# Side-chain swaps in a minibinder against a tail fiber protein

Target, a tail fiber protein or one domain of it: MNLTTIGANQTMITLADGSQVFFSYNTPVAAYLPGVGYVVTATKHSATTSKHVNAWAGKGCDTRPQEFFDNLIKSA

Starting binder, 94 residues: GPTFEEALDEYLDAMSQIRNGPVPQLETLIAQGAAPAAIRHTARRIEERLAELRALFAELQRRFPEEDLSDYQAALELQVAFVERLLRIARARS

Predicted structure:
């Protein structure tokens, strides 16, 4: 597992399968999935988190339920 | 002319189109052991689009020098590093 600080309260981990999981504060809210692309949480957490997600993942990404991201971390 | 938010949205949309199209496509081609020509074609497309994206970001910085773009710059640098690693693998397979 490789942890990267991106900015204030913004971190990313890289999982063994090459997935990248982006955290706003302590919540996993977006991911890059090899062969699929970037996905973002469908759950709105805060305006600040929305800004973090847009900066990292870009705009117009497919969404997944928040549970999807929580489960990525459990499987890591 | 466009507002900062409109220009930023255009930049972020362009970034997303690279990241959700040819980048994961290239990863799939590499994983499948696709023909070298297919890998080279997709890799070249990514290189061209990434150069255009970097130019768009530079334009954003020039047009709106008062805006704090540090989070966007850090994300771009991470994307560039990731893409450059993929392209290195692609060249080895092509």
């Amino acid at each position: 597992m490789n942890l990267t600080t991106i900015g204030a309260n913004q971190t990313m981990i890289t999982l063994a399968d090459g997935s990248q999981v982006f955290f706003s504060y302590n919540t996993p809210v977006a991911a890059y999935l090899p062969g699929v692309g970037y996905v973002v949480t469908a759950t709105k957490h805060s305006a600040t988190t929305s800004k973090h997600v847009n900066a990292w993942a870009g705009k117009g990404c497919d969404t997944r339920p928040q549970e999807f991201f929580d489960n990525l971390i459990k499987s890591a | 002319g466009p507002t900062f938010e409109e220009a930023l949205d255009e930049y972020l949309d362009a970034m997303s189109q690279i990241r959700n199209g040819p980048v994961p496509q290239l990863e799939t081609l590499i994983a499948q052991g696709a023909a070298p020509a297919a890998i080279r074609h997709t890799a070249r497309r990514i290189e061209e689009r990434l150069a255009e994206l970097r130019a768009l970001f530079a334009e954003l910085q020039r047009r709106f020098p008062e805006e704090d773009l540090s989070d966007y710059q850090a994300a771009l640098e991470l994307q560039v590093a990731f893409v450059e690693r993929l392209l290195r693998i692609a060249r080895a397979r092509s």

The target site spans strand residues (including I6, Q10, Y32 and Y38), a helical stretch from K51 to A57, and loops around G35 and K59. The binder meets it with helices 1 and 3. All structures and outcomes here are computed, not measured. Each round tests one swap against the parent sequence, the best design so far.

## Round 1. Position 15

M to L at position 15 is predicted to leave the complex about as stable as before. In helix 1, methionine grazes target A55 through G58, while leucine settles against G58. This exchange of hydrophobic side chains brings no clear gain, so M15 stays.

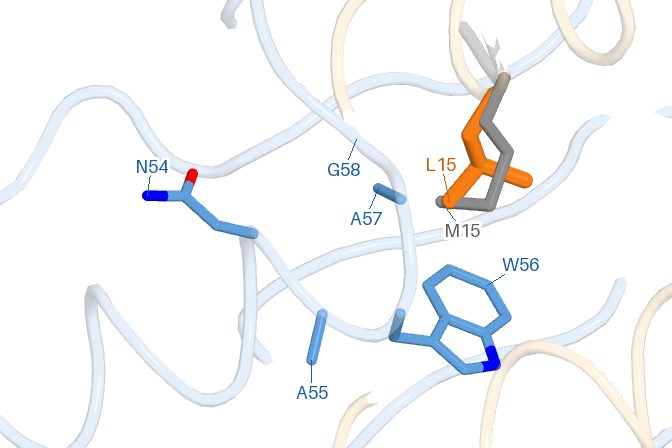
M to L at position 15 beside target N54 to G58, with the old side chain gray, the new one orange and target residues blue. Here and below, any dashes link polar atoms that lie close in one sampled model; the text follows the consensus of the predictions, so the two can differ.

## Round 2. Position 71

D to P at position 71 loosens the binder's predicted hold. The aspartate, in helix 3, hydrogen-bonds to target Q10, and the variant cannot be placed reliably. Proline lacks a backbone NH and may distort the helix. D71 stays.

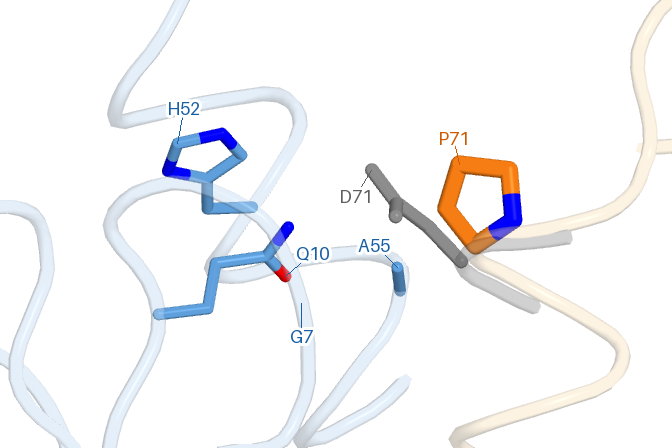
D to P at position 71, with target G7, Q10, H52 and A55.

## Round 3. Position 82

The variant with F to K at position 82 is modelled as an impaired binder. The helix 3 phenylalanine lies against target Y32, and with lysine the binding arrangement becomes uncertain. A flexible, charged chain probably substitutes poorly for the ring. F82 stays.

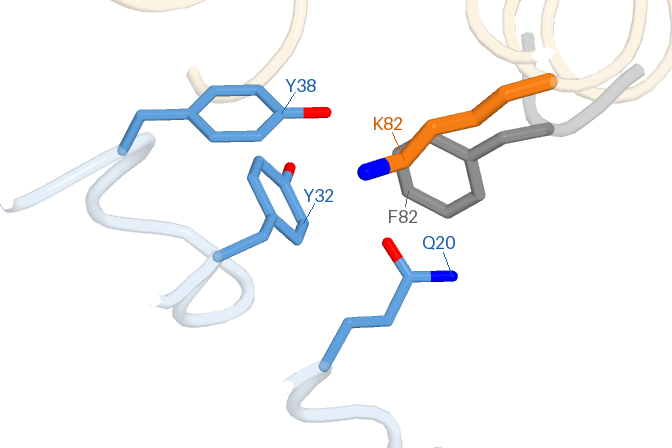
F to K at position 82, with target Q20, Y32 and Y38.

## Round 4. Position 24

With P to L at position 24, the binder roughly matches the parent sequence in predicted binding. Proline in helix 1 rests on target G35, V36 and G37, and leucine keeps G35 and V36. Binder V23 loses its packing with target Y32, and binder E27 with target P34, at little apparent cost. P24 stays.

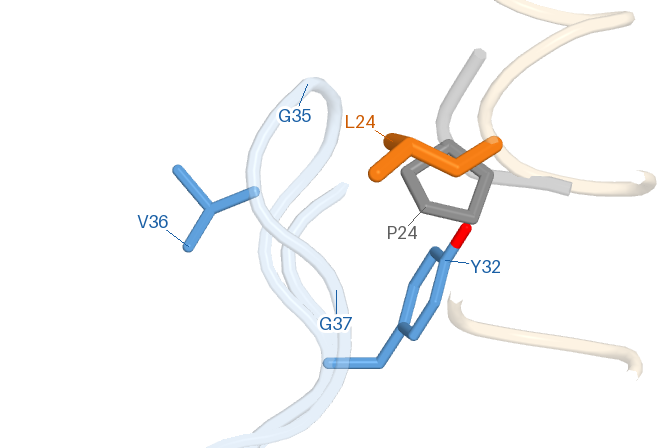
P to L at position 24, with target Y32 and G35 to G37.

## Round 5. Position 28

T to S at position 28 is predicted to leave binding essentially unchanged. Both small hydroxyl residues only brush target G35 from helix 1, so threonine's methyl group seems to matter little. T28 stays.

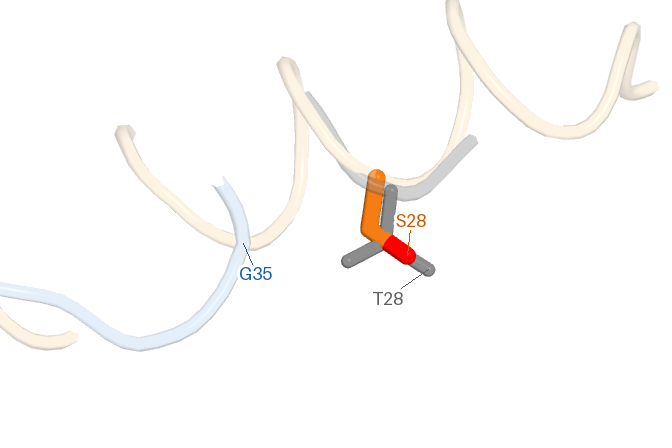
T to S at position 28, with target G35.

## Round 6. Position 24

If the binder takes on P to W at position 24, its engagement is expected to be severely impaired. Proline's fit against target G35 to G37 gives way to an uncertain placement. Since leucine is tolerated, the indole is probably too bulky so close to the target backbone. P24 stays.

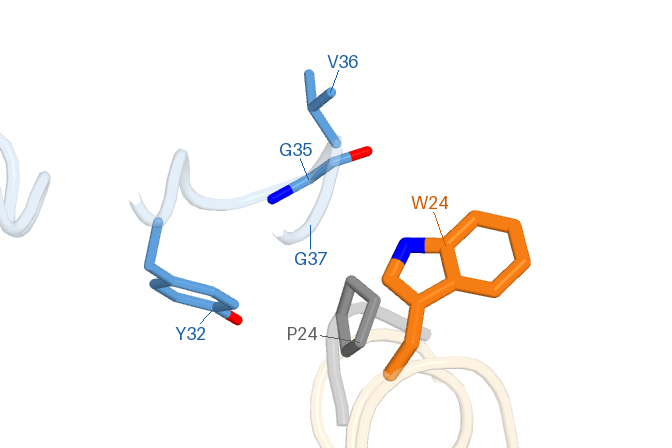
P to W at position 24, with target Y32 and G35 to G37.

## Round 7. Position 74

A to D at position 74 greatly stabilizes the predicted complex. Alanine in helix 3 sits against target I6, whereas aspartate only skims I6 and G7, so local contacts do not explain the gain.

Elsewhere, binder R19 gains a hydrogen bond to target Q20 and packing with Y32, while losing its bond to the W56 backbone. Binder M15 settles on target A57, and binder V23 and P24 ease away from target Y32 and G37, respectively. The binder may be seating itself differently. D74 enters the parent sequence.

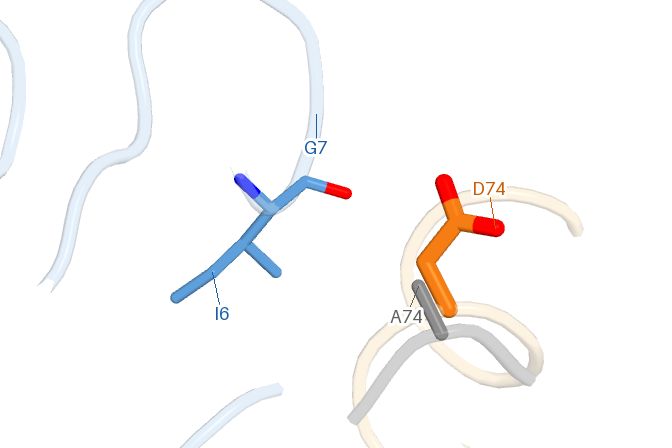
A to D at position 74, with target I6 and G7.

## Round 8. Position 23

V to D at position 23 makes the predicted hold far looser. The helix 1 valine now lies only lightly against target Y32, yet the variant has no dependable placement. A carboxylate beside that ring may shed water without finding a partner. V23 stays.

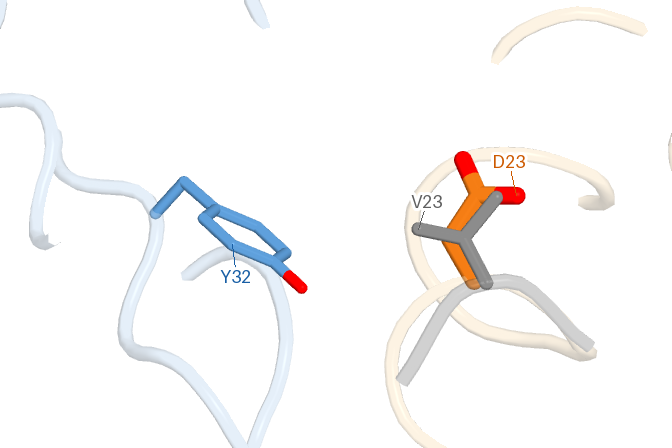
V to D at position 23, with target Y32.

## Round 9. Position 12

The variant with L to F at position 12 is modelled as a severely impaired binder. Leucine in helix 1 nestles against target N54, G58 and K59, and phenylalanine leaves the complex poorly defined. The larger, rigid ring probably does not fit. L12 stays.

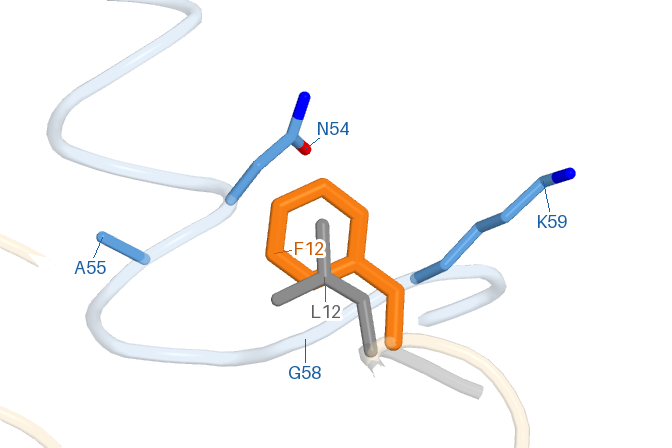
L to F at position 12, with target N54, A55, G58 and K59.

## Round 10. Position 12

With L to S at position 12, the binder underperforms the parent sequence in predicted binding. Serine retains target G58 and K59 but loses N54. Together with the phenylalanine result, this suggests a space suited to a medium-sized aliphatic chain. L12 stays.

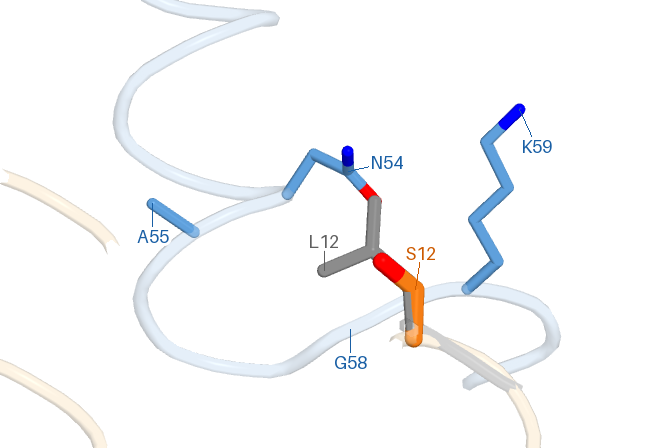
L to S at position 12, with target N54, A55, G58 and K59.

## Round 11. Position 20

N to S at position 20 is predicted to weaken binding sharply. The helix 1 asparagine leans on target Y38 and hydrogen-bonds to its backbone, while the serine variant finds no reliable arrangement. Serine is probably too short to make that bond. N20 stays.

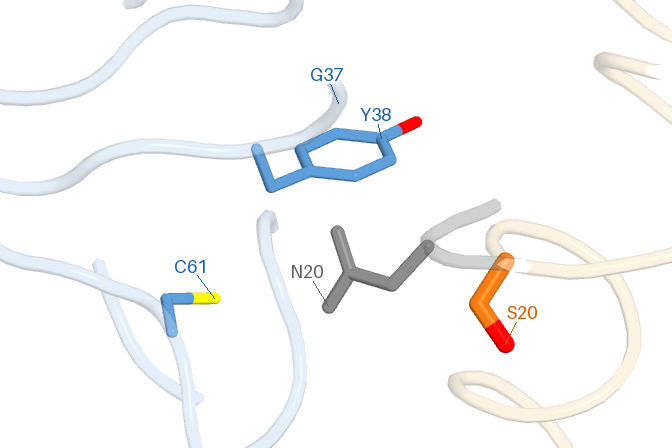
N to S at position 20, with target G37, Y38 and C61.

## Round 12. Position 75

If the binder takes on A to D at position 75, its engagement is expected to suffer greatly. Alanine in helix 3 just reaches target A55 and W56, and with aspartate the placement is uncertain. Unlike neighboring position 74, this spot may be too tight and nonpolar for a carboxylate. A75 stays.

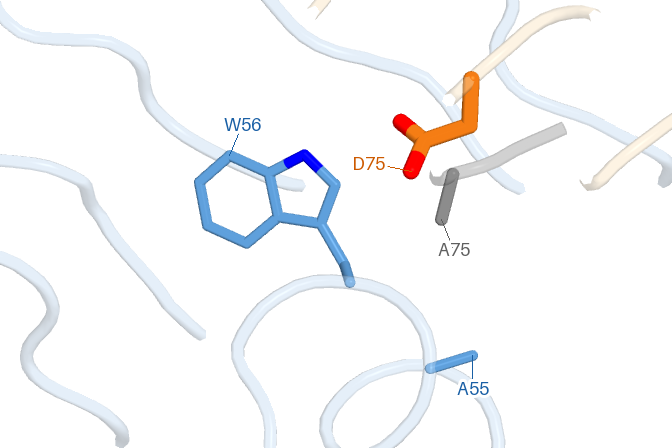
A to D at position 75, with target A55 and W56.

## Round 13. Position 15

M to K at position 15 stabilizes the predicted complex. Methionine rests on target A57, whereas lysine hydrogen-bonds to the backbone of A55 and W56. Its ammonium group plausibly satisfies carbonyls at the end of the target helix, which neither methionine nor leucine can do. Binder A75 also closes on target A55, although binder Q79 loses hydrogen bonds to target Y38 and the W56 backbone. K15 is carried forward.

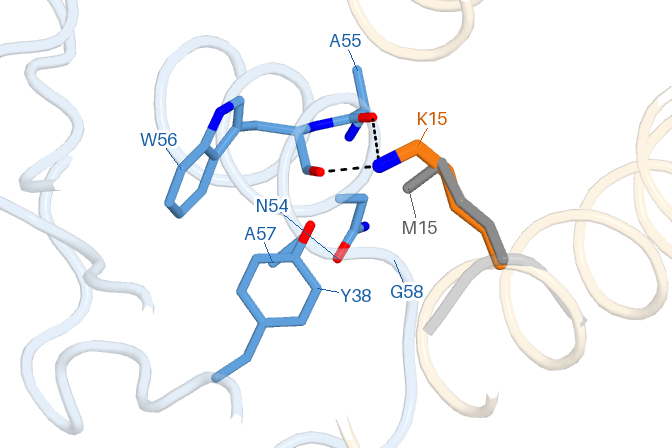
M to K at position 15, with target Y38 and N54 to G58.

## Round 14. Position 78

L to W at position 78 tightens the predicted hold. From helix 3, leucine contacts target I6, while tryptophan also reaches M12, Q20 and W56. The broad indole appears to fill space that leucine leaves open. Binder D71 gains packing and a salt bridge with target K51, and binder D74 moves against target G7. W78 is carried forward.

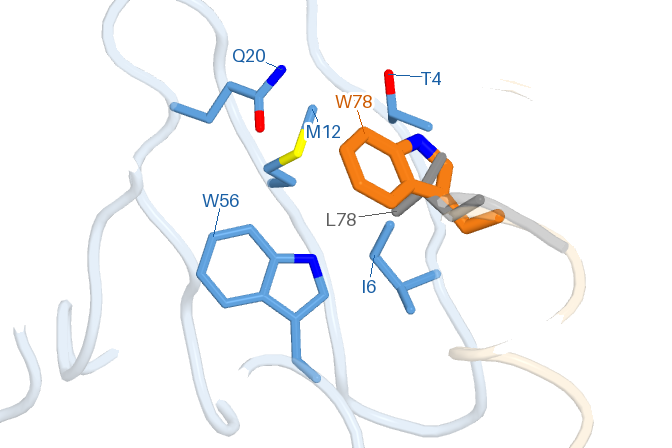
L to W at position 78, with target T4, I6, M12, Q20 and W56.

## Round 15. Position 27

The variant with E to L at position 27 is modelled as a far poorer binder. The helix 1 glutamate lies against target Y32 and hydrogen-bonds to it and to the G35 backbone. Leucine makes no lasting contact. Binder P24 also loses target G35, and binder L12 loses a backbone hydrogen bond with target K59, suggesting that the glutamate helps anchor the whole helix. E27 stays.

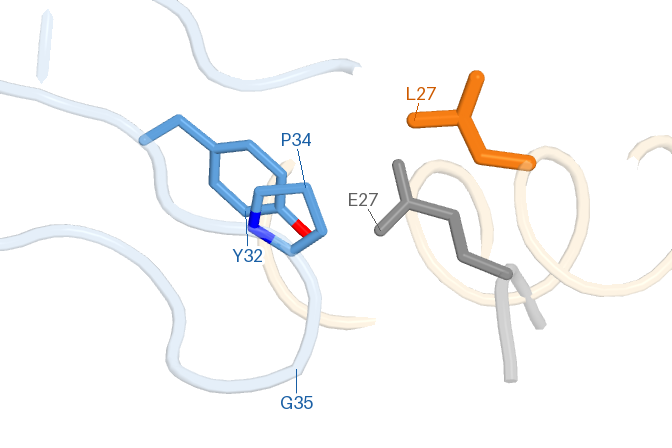
E to L at position 27, with target Y32, P34 and G35.

## Round 16. Position 9

With D to S at position 9, the binder performs much like the parent sequence in predicted binding. The helix 1 aspartate lies against target K59 and forms a salt bridge with it, while serine hardly reaches it. The charge pair seems dispensable, perhaps because water competes for it. D9 stays.

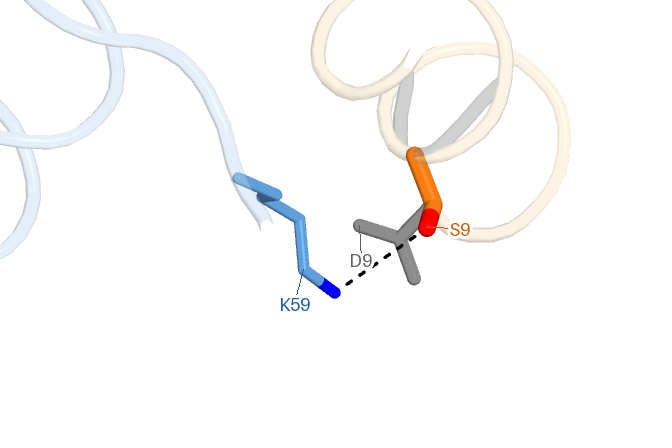
D to S at position 9, with target K59.

## Round 17. Position 71

D to V at position 71 is predicted to leave binding about the same. Valine gives up the hydrogen bond to target Q10 and the salt bridge with K51, and sits against K51 and A55. Packing may offset those losses, and proline's earlier penalty may owe more to its backbone than to the missing bond. D71 stays.

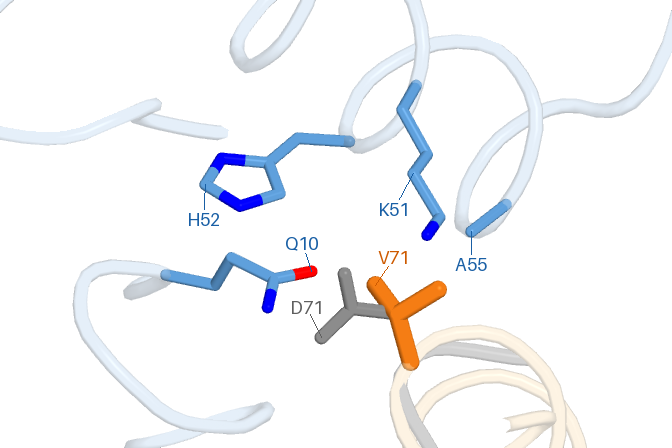
D to V at position 71, with target Q10, K51, H52 and A55.

## What the predictions favor

The best design carries A to D at position 74, M to K at position 15 and L to W at position 78. Its interface is modelled with confidence, and its predicted binding is far better than that of the starting binder.

Final sequence: GPTFEEALDEYLDAKSQIRNGPVPQLETLIAQGAAPAAIRHTARRIEERLAELRALFAELQRRFPEEDLSDYQDALEWQVAFVERLLRIARARS

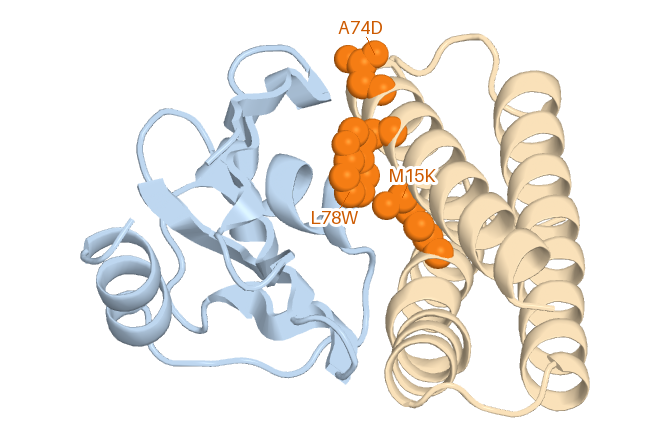
The whole final complex, with the target pale blue, the binder pale orange and the side chains that differ from the start as orange spheres.

On binder helix 1, the predictions favor polar side chains long enough to reach their partners: K15 to the backbone of target A55 and W56, N20 to the Y38 backbone, and E27 to Y32 and the G35 backbone. Binder R19 also bonds to target Q20 and Y38, though it is not varied here. Position 12 prefers leucine to a ring or a small polar residue.

On helix 3, they favor a large aromatic at position 78, against target I6, M12, Q20 and W56. Aspartate at position 74 gives the largest predicted gain, apparently indirectly. Binder positions 9, 24, 28 and 71 tolerate the moderate swaps tried, and neither salt bridge appears essential.

The predictions argue against aspartate at binder positions 23 and 75, lysine at 82, proline at 71, and bulky rings at 12 and 24, where the target's backbone lies close.